# Varying an antibody Fv against a bacterial toxin

Target, a bacterial toxin: MKPINWNSDKNVALKIERGVSFEEVLVAISQGALLDVVIHPNEEKYQNQRIFIVRIRGYAYLVPFVETDGEIFLKTVIPSRNATKRYISKGKNNE

Starting antibody Fv: VH: QVQLQQSGPRLVRPSQTLSLTCAISGDSVSSKDIAWSWIRQSPSRGLEWLGRTDYYEEWKNEYAVSVKSRITVNPDTSRNQFTLQLNSVTPEDTALYYCARDKMTGFIWIIEYWGQGTLVTVSS VL: QSALTQPASVSGSPGQSITISCTGTSSVDLDHGNATWYQQHPDKAPKVLLYYVAYRPSGVSSRFSGSKSGNTASLTISGLQAEDQADYHCSSVLIDDSVVFGGGTKLTVL

Every structure here, and every gain, loss or lack of change in binding, is computed rather than measured.

## Y to F at position L:55

The first variant changes Y to F at position L:55, in CDR-L2. (H: and L: mark the antibody's heavy and light chains, each numbered sequentially; target residues have no prefix.) L:Y55 only grazes the target's N42.

Predicted binding is about the same. L:F55 rests against N42, and the lost hydroxyl appears to matter little. The starting design remains the parent sequence, the best so far and the basis for new mutations.

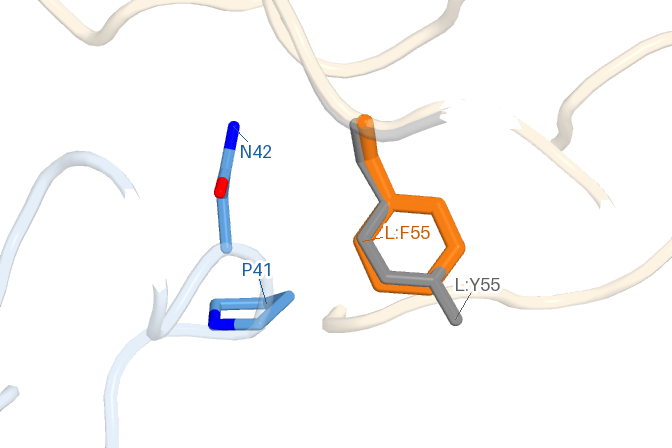
Y to F at position L:55 near P41 and N42, with the old side chain gray, the new one orange and target residues blue. Dashes in these pictures mark polar contacts in a single prediction; some don't hold up in repeat predictions, and the text doesn't count them.

## V to A at position L:53

Also in CDR-L2, V to A at position L:53 trims a side chain that makes only marginal contact with Y46.

The mutation has no clear effect on predicted binding and is not kept. L:A53 has no lasting contact with the target, which suggests that the valine's brush with Y46 contributes little.

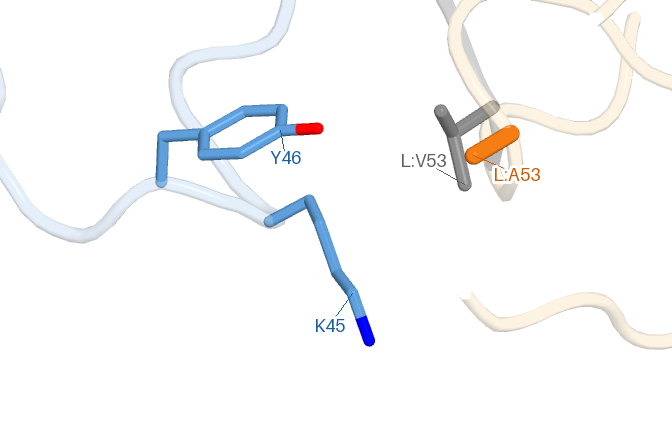
V to A at position L:53, with target residues K45 and Y46.

## K to D at position H:60

In CDR-H2, K to D at position H:60 reverses a charge. The original lysine lies against K85, on a target helix.

Predicted binding becomes much stronger, and this variant is now the parent sequence. H:D60 forms salt bridges with R81 and K85. The likely reason for the gain is that attraction replaces repulsion beside a positively charged helix. Nearby, H:M104 gains contact with R86, and H:F107 and H:W109 settle against N82, although the framework residue H:E62 loses its salt bridge to R81 in this model.

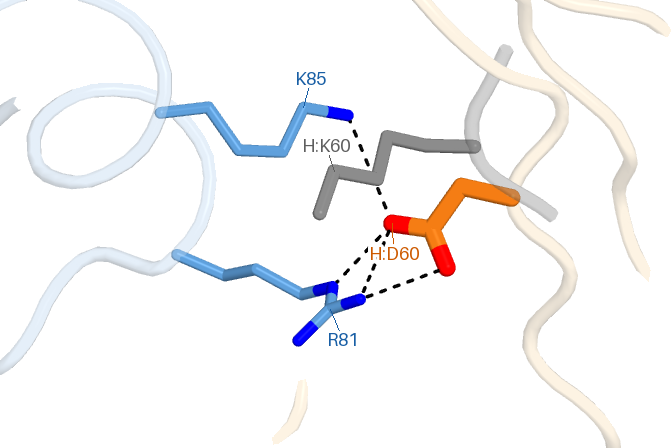
K to D at position H:60, with target residues R81 and K85.

## M to L at position H:104

With H:D60 in place, M to L at position H:104 puts a shorter, branched hydrophobic side chain into CDR-H3. The methionine touches N82 and R86.

Predicted binding holds steady, so methionine stays. H:L104 keeps the contact with N82 but not with R86, implying that this particular contact with the arginine is dispensable.

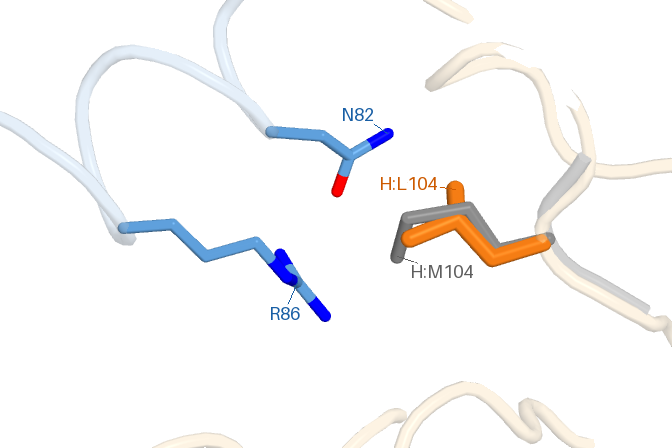
M to L at position H:104, with target residues N82 and R86.

## V to A at position L:53, alongside H:D60

The mutation V to A at position L:53 returns, now in a parent sequence where the valine has no consistent target contact.

Again, predicted binding is essentially unchanged, and valine is retained. The alanine also stays clear of the target, while neighboring L:Y55 gains contact with N42. Both backgrounds suggest that the choice between these small side chains matters little.

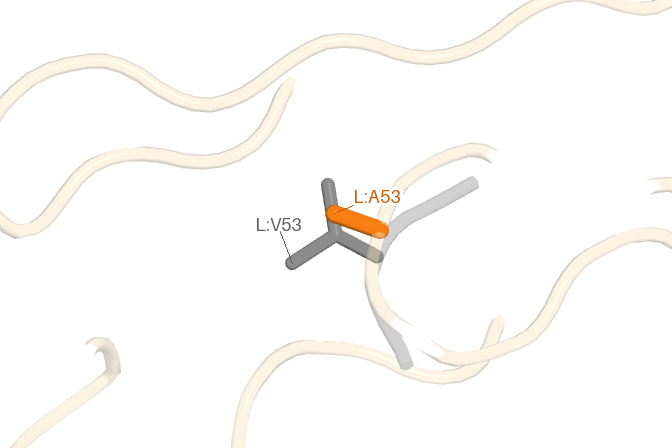
V to A at position L:53, with no target residue near enough to draw.

## D to N at position L:29

In CDR-L1, D to N at position L:29 removes a negative charge while roughly preserving shape. The aspartate forms salt bridges with K10 and R18.

The variant is level with the parent sequence in predicted binding and is set aside. L:N29 loses the salt bridges and only skims R18. The contacts do not explain why this costs so little, a reminder that a modelled salt bridge need not be an important one.

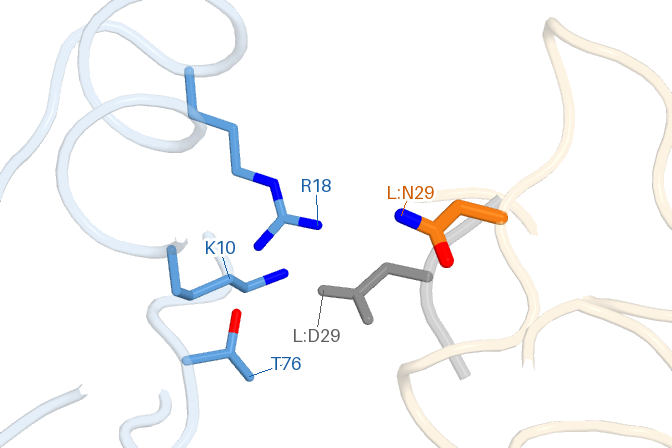
D to N at position L:29, with target residues K10, R18 and T76.

## I to N at position L:95

Changing I to N at position L:95 makes a hydrophobic CDR-L3 residue polar. The isoleucine sits against R18 and P79.

Little changes in predicted binding, and isoleucine stays. L:N95 still meets P79 but loses R18, while L:A54 picks up contact with K45. This site apparently does not depend on a hydrophobic side chain.

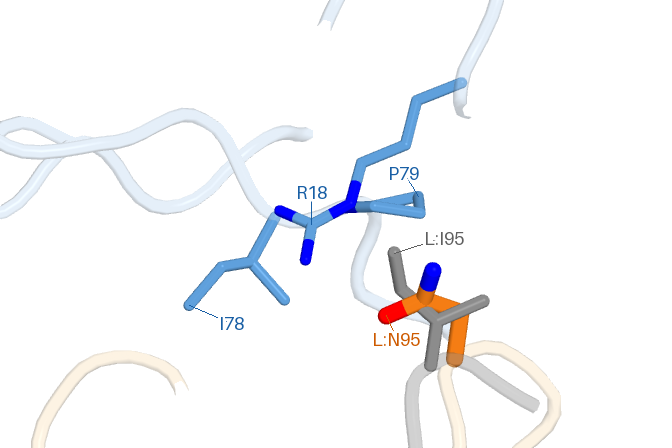
I to N at position L:95, with target residues R18, I78 and P79.

## Y to E at position H:56

The mutation Y to E at position H:56 adds another acid to CDR-H2. It replaces an aromatic ring that lies along K85 and R86.

Predicted binding is much weaker, so the parent sequence keeps tyrosine. H:E56 still touches K85 and forms a salt bridge with K90, but it no longer covers R86. H:M104 also loses R86, and H:W109 loses its packing against N82. The ring probably gives the long basic side chains a broad surface to rest on, which an extra charge cannot replace.

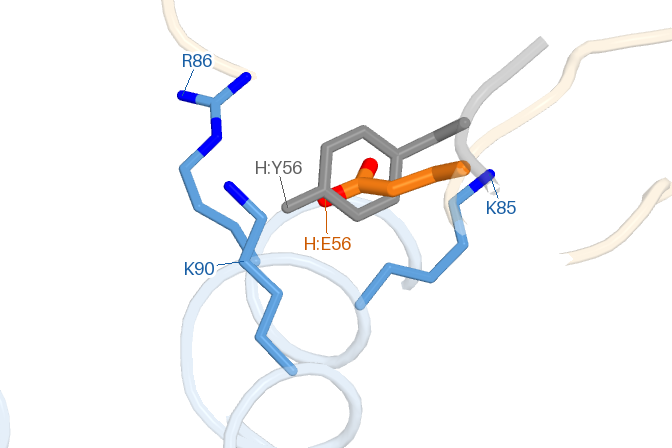
Y to E at position H:56, with target residues K85, R86 and K90.

## D to I at position H:33

In CDR-H1, D to I at position H:33 exchanges an acid for a hydrophobic residue. The aspartate makes a salt bridge with R86.

This mutation leaves predicted binding far weaker and is dropped. H:I33 finds no stable partner on the target, and a regained salt bridge between H:E62 and R81 does not compensate. The likely cost is that R86 remains in the interface without its countercharge.

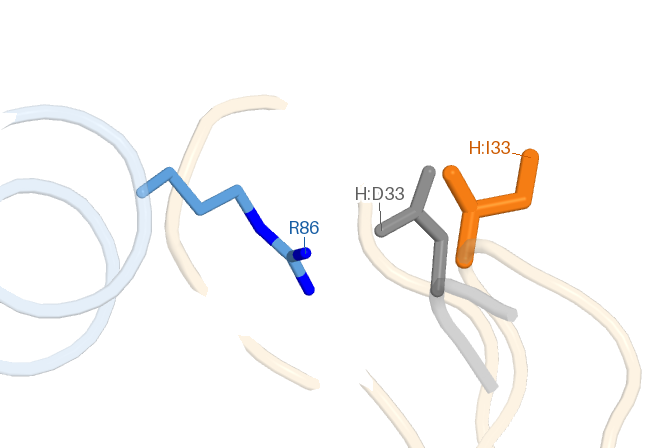
D to I at position H:33, with target residue R86.

## D to S at position H:54

Back in CDR-H2, D to S at position H:54 substitutes a small neutral residue for an aspartate that pairs with K85.

No appreciable shift in predicted binding follows, and the parent sequence stands. H:S54 makes no persistent target contact. K85 has another acidic partner in H:D60, which may explain why this aspartate is easier to spare than H:D33.

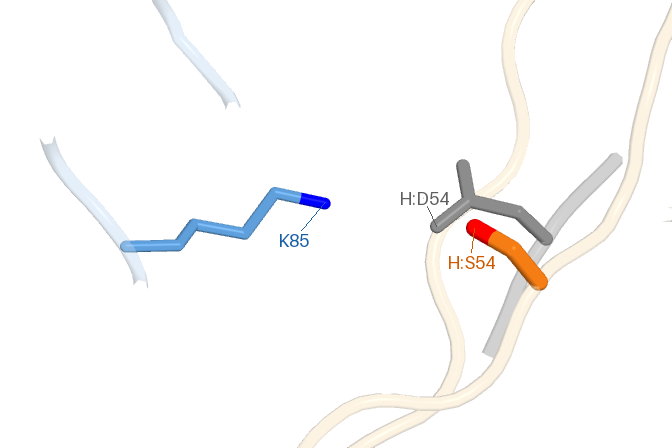
D to S at position H:54, with target residue K85.

## F to Q at position H:107

The mutation F to Q at position H:107 replaces a CDR-H3 ring with a polar amide. The phenylalanine nestles among I53 and L62 on the target's strands and N82, A83 and Y87 on its helix. It also has a backbone hydrogen bond with N82.

The result is much weaker predicted binding, and phenylalanine is retained. H:Q107 preserves the hydrogen bond but packs against only L62 and A83, while H:M104 and H:W109 lose contacts too. This largely hydrophobic pocket seems to need a bulky nonpolar occupant.

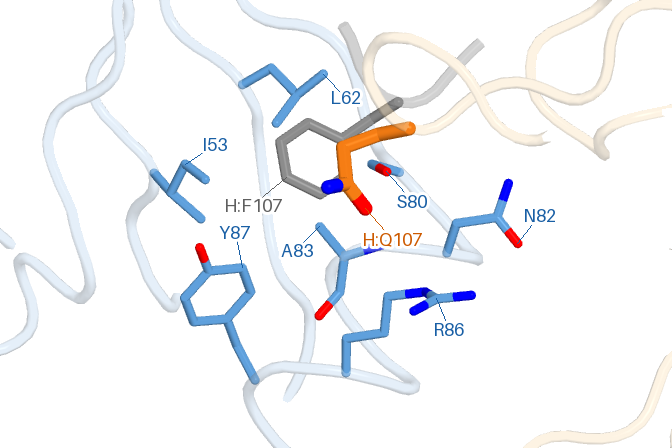
F to Q at position H:107, with target residues including I53, L62, N82, A83 and Y87.

## Y to N at position L:52

In CDR-L2, Y to N at position L:52 shortens a side chain that leans on the target loop residues H40 and P41.

Predicted binding is weaker, so tyrosine stays. L:N52 makes only glancing contact with P41, N42 and Y46. In CDR-L1, L:D29 and L:D31 lose their salt bridges, while L:H32 gains contact with K10. Aromatic rings pack well against proline, and this one may also help position the light chain on the target.

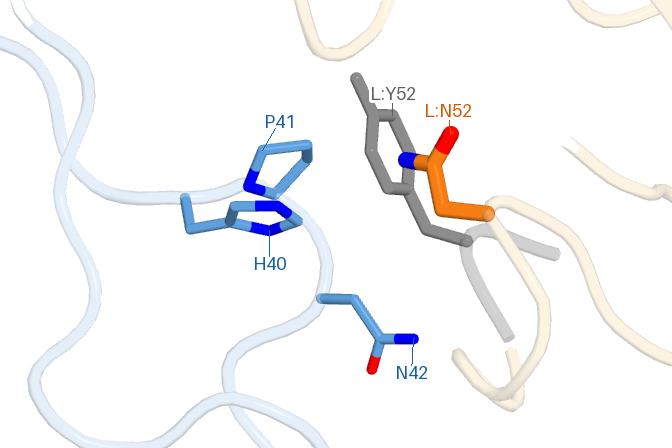
Y to N at position L:52, with target residues H40, P41 and N42.

## G to M at position H:106

Changing G to M at position H:106 adds a long, flexible side chain to CDR-H3. The glycine scarcely reaches P41 and L62.

Predicted binding is comparable to that of the parent sequence, which keeps glycine. H:M106 does pack against V38, P41 and I51. The cost of ordering methionine or restricting the loop may offset the added contact.

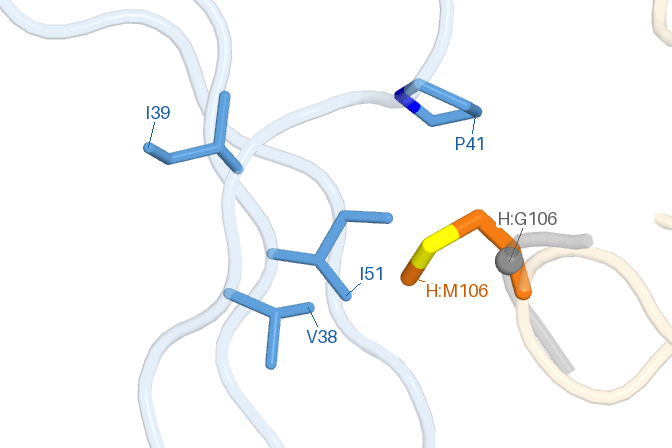
G to M at position H:106, with target residues V38, I39, P41 and I51.

## H to Y at position L:32

In CDR-L1, H to Y at position L:32 introduces a larger ring. The histidine touches I78 and shares a backbone hydrogen bond with the target's H40.

Predicted binding is stronger, and the variant, carrying both H:D60 and L:Y32, becomes the parent sequence. Tyrosine keeps the old contacts and extends to I51, L62 and P64 on the target's strands. L:D29 also gains packing against R18, and L:I95 against I78. The larger ring probably fills this hydrophobic patch better than the more polar histidine.

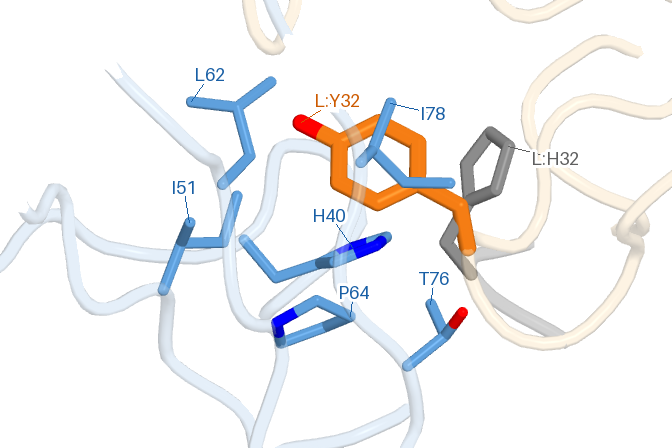
H to Y at position L:32, with target residues H40, I51, L62, P64, T76 and I78.

## T to I at position H:105

The mutation T to I at position H:105 makes a CDR-H3 residue larger and removes its hydroxyl. The threonine lightly brushes P41.

Predicted binding turns out much weaker, and the mutation is not carried forward. H:I105 presses against P41, but L:Y32 loses its hydrogen bond with the target's H40 and its contact with I51, and H:W109 no longer packs against N82. The added bulk may disturb the fit of neighboring loops, outweighing the local contact.

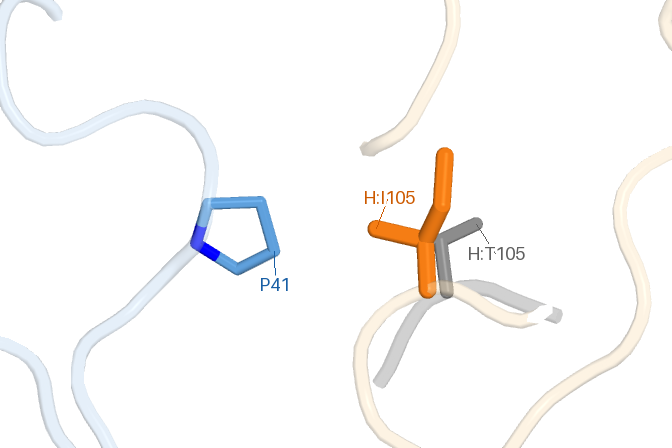
T to I at position H:105, with target residue P41.

## Y to F at position L:32

Changing Y to F at position L:32 removes only the hydroxyl from this CDR-L1 ring. The tyrosine contacts I51, L62, P64 and I78 and has a backbone hydrogen bond with the target's H40.

Predicted binding stays about the same, so tyrosine remains. L:F32 reproduces all of those contacts, suggesting that the advantage over histidine comes from the six-membered ring and owes little to the hydroxyl.

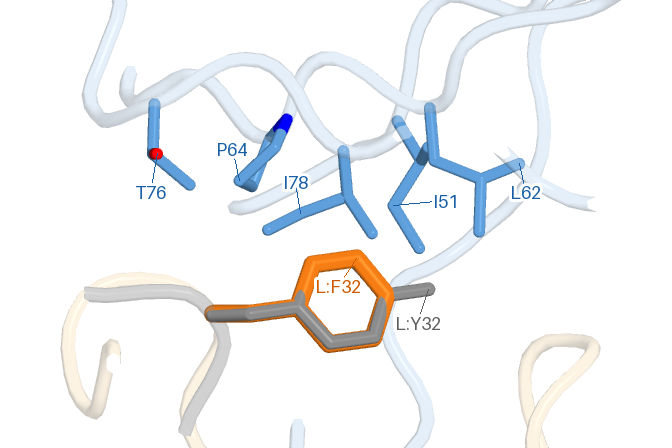
Y to F at position L:32, with target residues I51, L62, P64, T76 and I78.

## The resulting design

The best design overall: VH: QVQLQQSGPRLVRPSQTLSLTCAISGDSVSSKDIAWSWIRQSPSRGLEWLGRTDYYEEWDNEYAVSVKSRITVNPDTSRNQFTLQLNSVTPEDTALYYCARDKMTGFIWIIEYWGQGTLVTVSS VL: QSALTQPASVSGSPGQSITISCTGTSSVDLDYGNATWYQQHPDKAPKVLLYYVAYRPSGVSSRFSGSKSGNTASLTISGLQAEDQADYHCSSVLIDDSVVFGGGTKLTVL

It differs from the start by K to D at position H:60 and H to Y at position L:32. Its predicted binding is much stronger than the starting design's, and its interface is modelled with confidence.

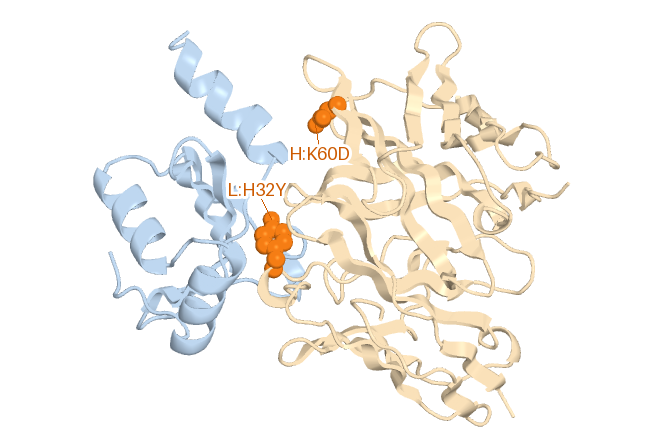
The whole final complex, with the target pale blue, the antibody pale orange and the changed side chains, H:D60 and L:Y32, as orange spheres.

## What this target wants from a binder

The predictions favor well-placed acids facing the target's basic helix: H:D60 for R81 and K85, and H:D33 for R86. The charges at H:54 and L:29 appear individually less important.

They also favor aromatic rings at the main packing sites: H:Y56 along K85 and R86, H:F107 between the strands and helix, L:Y52 against H40 and P41, and tyrosine or phenylalanine at L:32 over I51, L62, P64 and I78. The substitutions tried at H:104, H:106, L:53, L:55 and L:95 are tolerated without a predicted benefit.

The models argue against lysine at H:60, a hydrophobic replacement for H:D33, and polar side chains in place of the rings at H:56, H:107 and L:52, even when a new salt bridge results. At H:105, beside P41, they favor keeping threonine and avoiding the bulkier isoleucine.